# Editing a nanobody against tellurite resistance protein TerB

The target was tellurite resistance protein TerB from Bacteroidales, possibly a single domain of it.

Target sequence: MIKQDFLLVQIEELAKKLAKLLKKKETPGSNTDTLADDCYKDIHLSLQEVQNATAEELTEKVPDWELLELLVKLMLADDRINTDRQQIEKAQQLLYFVQERDRTYSFDRIALAESIRSLLTE

Starting nanobody, numbered sequentially along the chain: QVQLVESGGGLVQAGGSLRLSCAASGRTSSIIAMGWFRQAPGKERDIVAAITLSGGRTYYADSVKGRFTISRDNAKNTVYLQMNSLKPEDTAVYYCNAVDVLSALGPGKGSWGQGTQVTVSS

Here is the predicted structure of the unmutated complex.
Amino acid sequence: MIKQDFLLVQIEELAKKLAKLLKKKETPGSNTDTLADDCYKDIHLSLQEVQNATAEELTEKVPDWELLELLVKLMLADDRINTDRQQIEKAQQLLYFVQERDRTYSFDRIALAESIRSLLTE
Amino acid sequence: QVQLVESGGGLVQAGGSLRLSCAASGRTSSIIAMGWFRQAPGKERDIVAAITLSGGRTYYADSVKGRFTISRDNAKNTVYLQMNSLKPEDTAVYYCNAVDVLSALGPGKGSWGQGTQVTVSS
């Protein structure tokens, strides 16, 4: 399946911004809220929209599974979201939607799923 | 903050067996998954096998399924890769990897060892 050129650029740019956010989080006490907000803006969302929408509504707003997977990673990296069990459960639902659209088994997918499971069993 | 040390590599004839070990030290309580990757000359680093620390779920690449077994010793923070029925195509540097909740989200994927060479001669 071939994606459009602008979509591929969007995916790559969002992945780069998420990588910067994760690197900044390695510094104890760092605040990553602005970086996370910038990431949501790239996919035409706000923090409030992510927090208030259902999983189904988010899949309608972000129908591409690669962008949706990046949104899941972003939600798990954002401390304003990843401390709320209901939001982590929403991220799990989003990952199920991703897996329905892409059934490839990979270490990235295994690690992402295990990260969610770890957060939910705490 | 996590250090990984691989051992057990070497030269072996086709059809033979090797057992790799990866000992983790440092802040090991945060590890959620560990895996083995390999890199042959001129190729990218590929996943071989992975194991989750909660529940012990395993993953194997198709090329090694049925021949390789990943296992862990929880008390020693060590994972093993039992490699049976080795083929020349298994020749590579084998790397151990460990991830926590956040590092599982990024492109670098947590902590890596320095690697151990496995050479399978015909």

Nothing was measured at the bench; all structures and all effects on binding are a model's predictions.

## CDR3 and the edge of CDR2

The first step, L105→V in the binder's CDR3, was strongly disfavored by the calculation. Leucine had rested against target L22, K73, L76 and A77, whereas with valine the model could not place the binder reliably. Valine is also hydrophobic, but it is shorter and branches near the backbone, so it may have lacked the reach for this patch. The starting design remained the parent sequence.

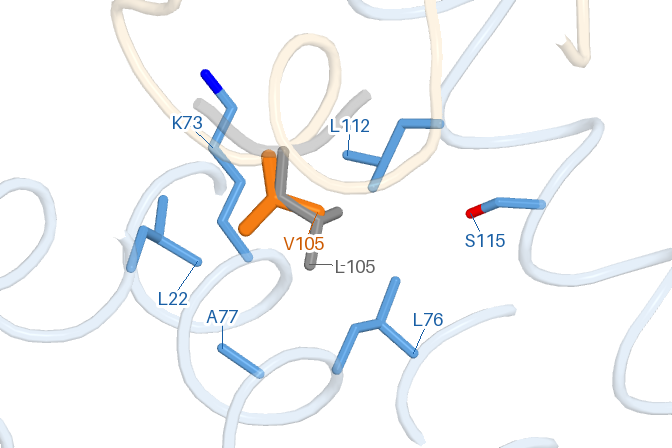
L105→V near target L22, K73, L76 and A77, with the old side chain in gray, the new one in orange and target residues in blue. In every panel, a dashed line is a polar contact in that particular model; the text goes by what most predictions agree on, which may be fewer bonds.

Next door, G106→L was expected to help. Glycine had only grazed target L22, while leucine lay against both A19 and L22, probably covering nonpolar surface that glycine could not. The loop's other contacts shifted too: binder L105 traded its packing against target K73 for a backbone hydrogen bond, P107 left target A19, and K109 was no longer near the like charge of target K73. The edit entered the parent sequence.

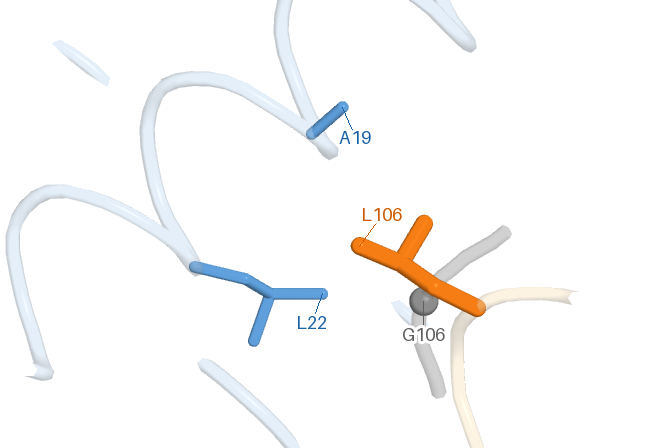
G106→L beside target A19 and L22.

In CDR2, S54→K was predicted to be harmless but no help. Serine's hydrogen bond to target R117 disappeared, and lysine merely brushed target E114 without forming a salt bridge. That hydrogen bond apparently counted for little. Serine stayed.

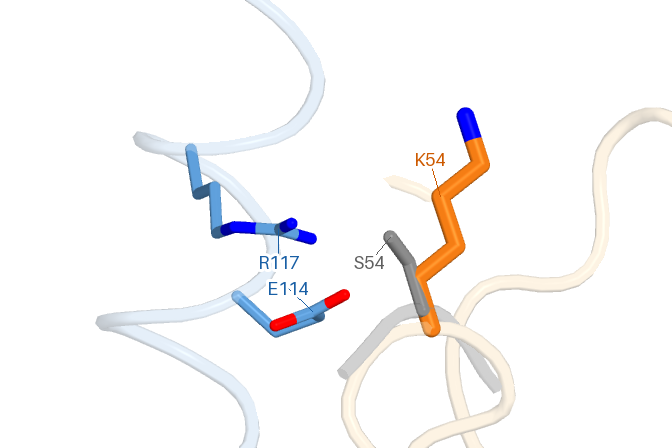
S54→K with target E114 and R117.

Back in CDR3, L105→N was predicted to be very harmful. Leucine's contacts with target L22, L76 and A77 and its backbone bond to K73 gave way, once more, to an uncertain binding arrangement. Asparagine branches like leucine, but its polar amide is a poor partner for greasy side chains. Together with valine, it suggested that this site needed both length and hydrophobicity, and leucine was retained.

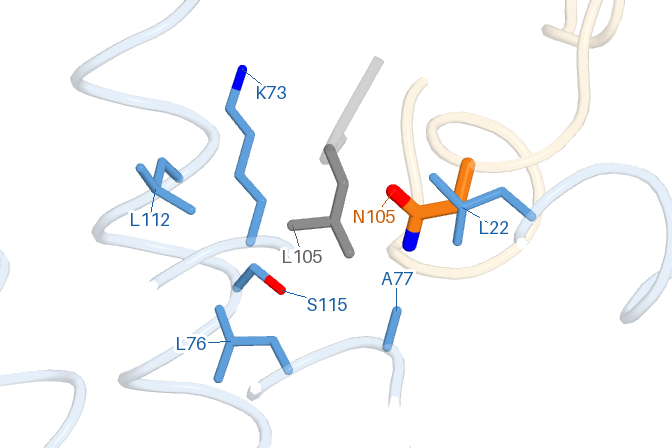
L105→N, overlaid on the earlier design's pose, among target L22, K73, L76 and A77.

## Around target F107 and E114

The calculation came down heavily against V99→Y, another CDR3 edit. Valine had made only glancing contact with target F107; tyrosine pressed against F107 and A111 and hydrogen-bonded to D108. Elsewhere, binder R57 gained contact with target R117, and binder L105 swapped its backbone bond to target K73 for packing. The added contacts did not explain so large a setback, though the bulky ring may have strained the loop. The edit was dropped.

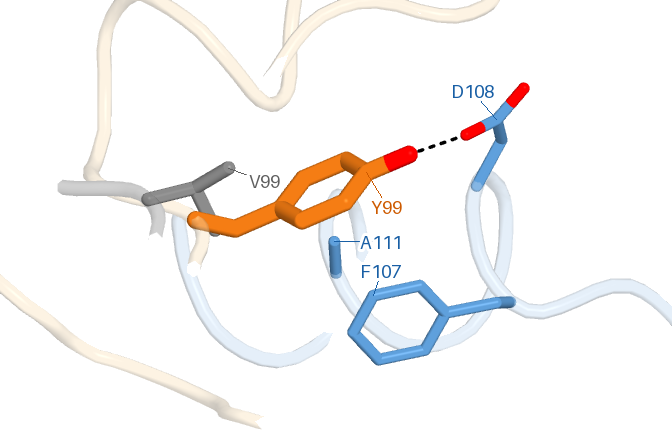
V99→Y next to target F107, D108 and A111.

A33→L, in CDR1, was favored by the calculation. Alanine had touched only target F107, but leucine reached I110 and A111 as well, plausibly filling a hydrophobic gap along that helix. Two contacts were lost: a backbone hydrogen bond between binder T58 and target Y105, and the contact of binder Y59 with target S106. The new packing seemed to outweigh them, and L33 joined L106 in the parent sequence.

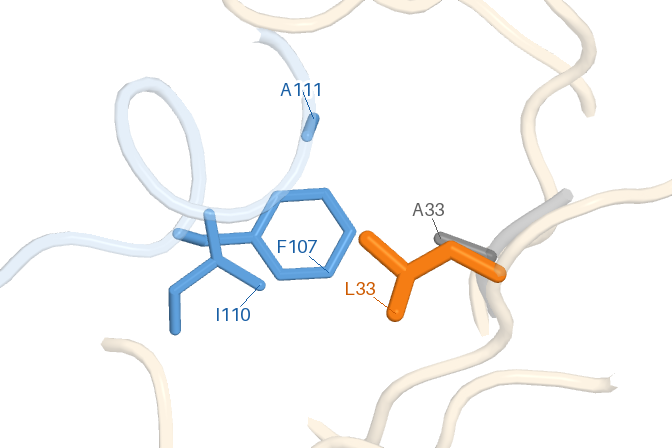
A33→L with target F107, I110 and A111.

The following step, T52→H in CDR2, was expected to hurt badly. Threonine had sat against target E114. Histidine kept that contact and added a hydrogen bond to it, while framework residue I47 picked up target Y105. These gains left the result unexplained; perhaps the ring was too large for the space, or desolvating it cost more than the bond returned. Threonine was kept.

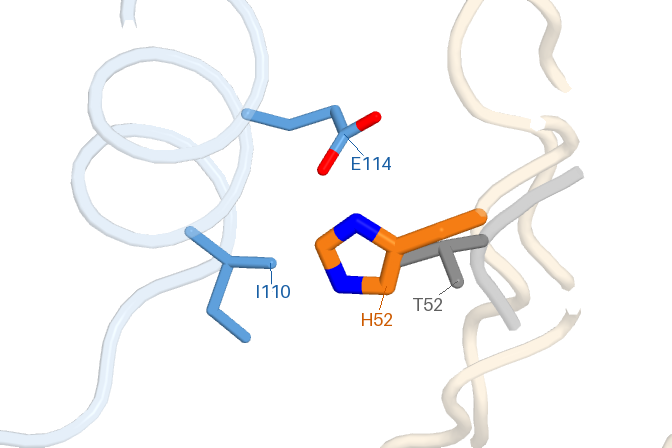
T52→H near target I110 and E114.

## The S115 helix and the CDR2 flank

V101→R, in CDR3, was predicted to be helpful. Valine had made a backbone hydrogen bond to target S115 and leaned on L119. Arginine preserved both and also lay against S115. No salt bridge appeared, so the benefit may have come from the long side chain covering more of the helix. R101 was carried into the parent sequence.

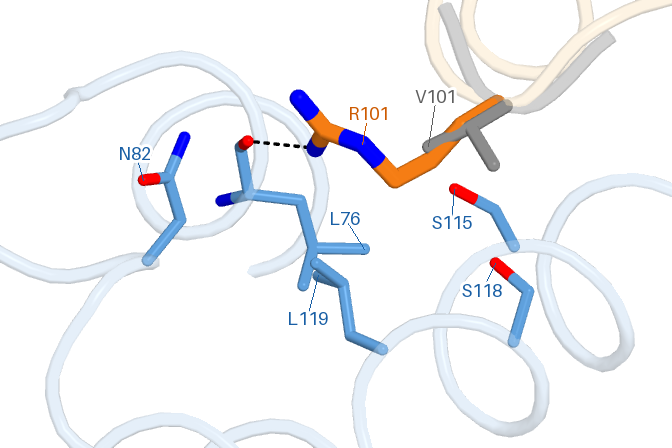
V101→R near target S115, S118 and L119.

For Y59→F in CDR2, the calculation showed no real preference. Tyrosine had contacted target I110, and phenylalanine contacted both I110 and Y105. Neither the missing hydroxyl nor the extra contact seemed to matter, and the parent sequence stood.

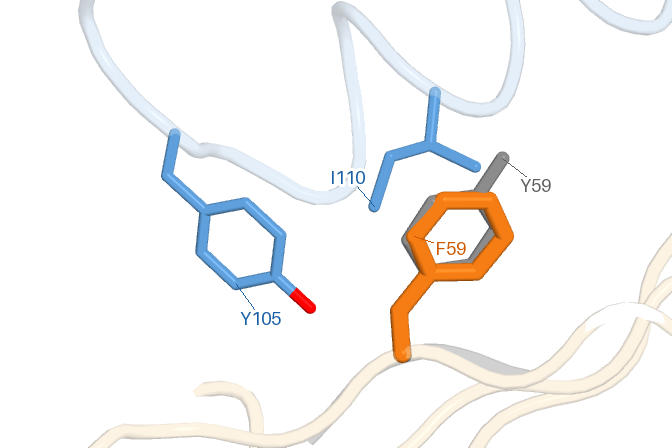
Y59→F beside target Y105 and I110.

S54→R was likewise predicted to be neutral. In the current parent sequence, serine only skimmed target E114. Arginine stretched to target T121, making hydrogen bonds that included one to its backbone, and binder L102 gained contact with target L22. Polar bonds near the end of a chain compete with water, which may be why they brought nothing. The edit was not adopted.

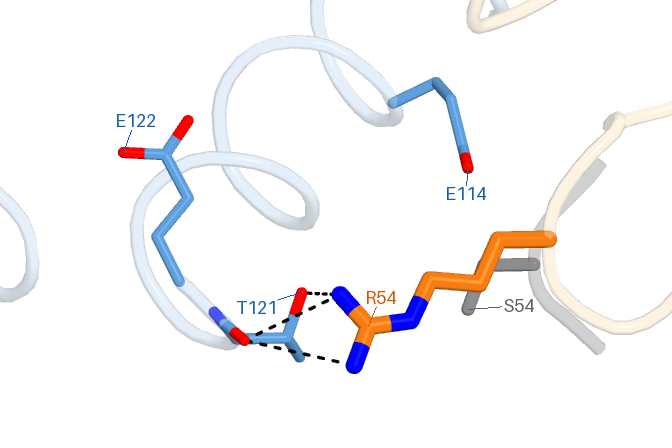
S54→R with target E114, T121 and E122.

A104→W, in CDR3, was predicted to do serious harm. Alanine had nestled against target A111, whereas tryptophan met K73, L112 and S115 instead. Binder R101 gained a hydrogen bond to target S118 but lost its packing against S115, while binder L102 lost target K25 and binder L105 lost target L76. The large indole had probably pushed its neighbors out of place, so alanine remained.

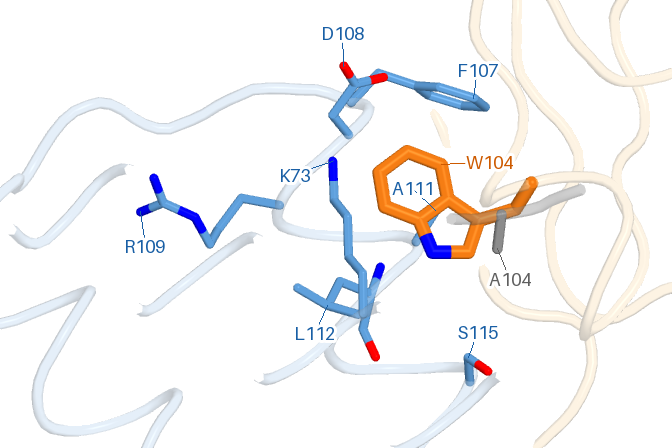
A104→W among target K73, A111, L112 and S115.

Y59→A was expected neither to help nor to hurt. Removing the ring gave up the contact with target I110, leaving alanine against target Y105. That so large a truncation passed unnoticed suggested the ring contributed little. The parent sequence was unchanged.

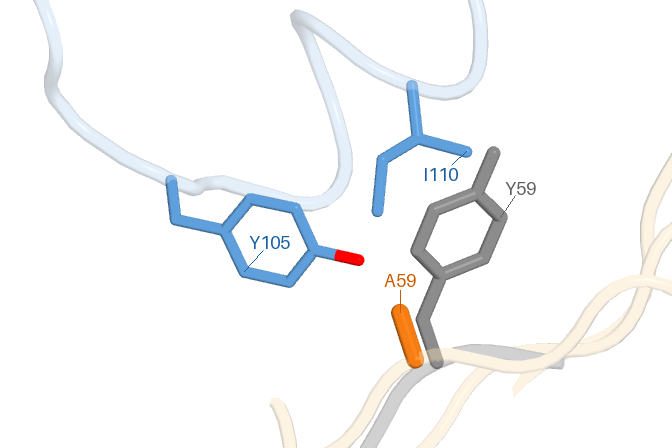
Y59→A near target Y105 and I110.

The calculation disfavored R101→N. The backbone hydrogen bond to target S115 survived, as it does not require a particular side chain, but the packing against S115 and L119 was gone. Asparagine was probably too short and polar to lie along the helix. Arginine stayed.

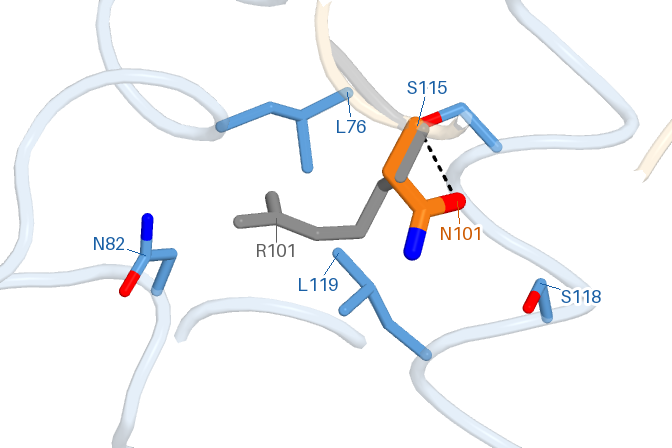
R101→N with target S115, S118 and L119.

Y59→W was predicted to make little difference. Tryptophan kept tyrosine's contact with target I110 and added Y105, much as phenylalanine had. With small and large side chains faring alike, the position looked permissive, and tyrosine was left in place.

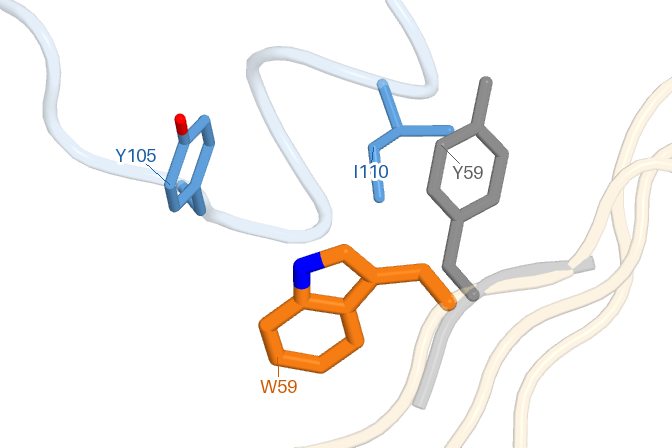
Y59→W alongside target Y105 and I110.

R101→K was expected to hurt. Lysine retained the positive charge, the backbone bond to target S115 and the contact with L119, but it lay against S118 in place of S115. Charge alone was evidently not enough. Of the four residues seen here, only arginine packed against S115, which may explain its advantage, and it was retained.

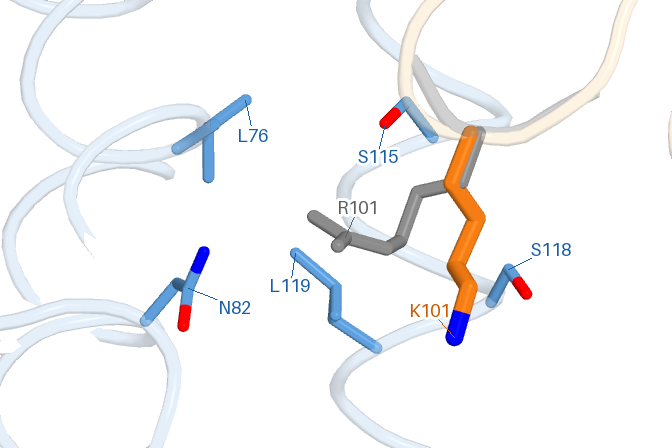
R101→K near target S115, S118 and L119.

## What the target favored

The best design carried A33→L + V101→R + G106→L. It was predicted to bind far better than the start, with a confidently modelled interface.

Final sequence: QVQLVESGGGLVQAGGSLRLSCAASGRTSSIILMGWFRQAPGKERDIVAAITLSGGRTYYADSVKGRFTISRDNAKNTVYLQMNSLKPEDTAVYYCNAVDRLSALLPGKGSWGQGTQVTVSS

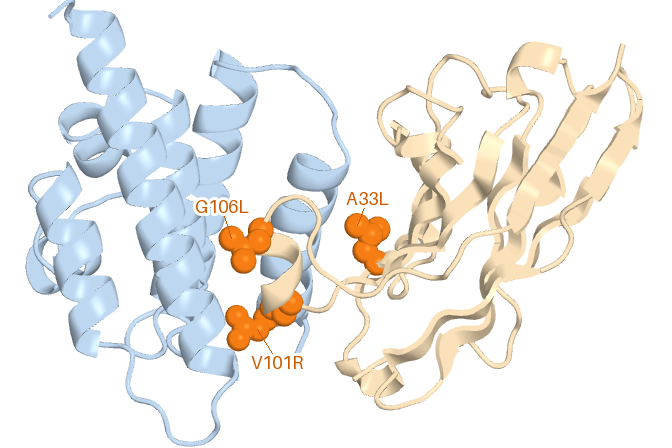
The whole final complex, with the target in pale blue, the binder in pale orange and the side chains that differ from the start as orange spheres.

The predictions favored hydrophobic coverage of two patches. At target A19, L22, L76 and A77, they preferred leucine at binder positions 105 and 106. At target F107, I110 and A111, they preferred leucine at 33, with binder F37, I47 and A50 also surrounding F107, though those were never varied. Along target S115 and L119, arginine at 101 did better than valine, asparagine or lysine. Binder R57, also untested, supplied a salt bridge to target E114.

The calculation favored keeping V99, T52 and A104 compact, since a bulky ring at each was heavily penalized even when it added contacts. It also argued against a shorter or polar residue at 105. Positions 54 and 59 tolerated every edit tried and rewarded none. Overall, the predictions favored adding nonpolar reach where there seemed to be room, and gave little reason to chase extra side-chain hydrogen bonds.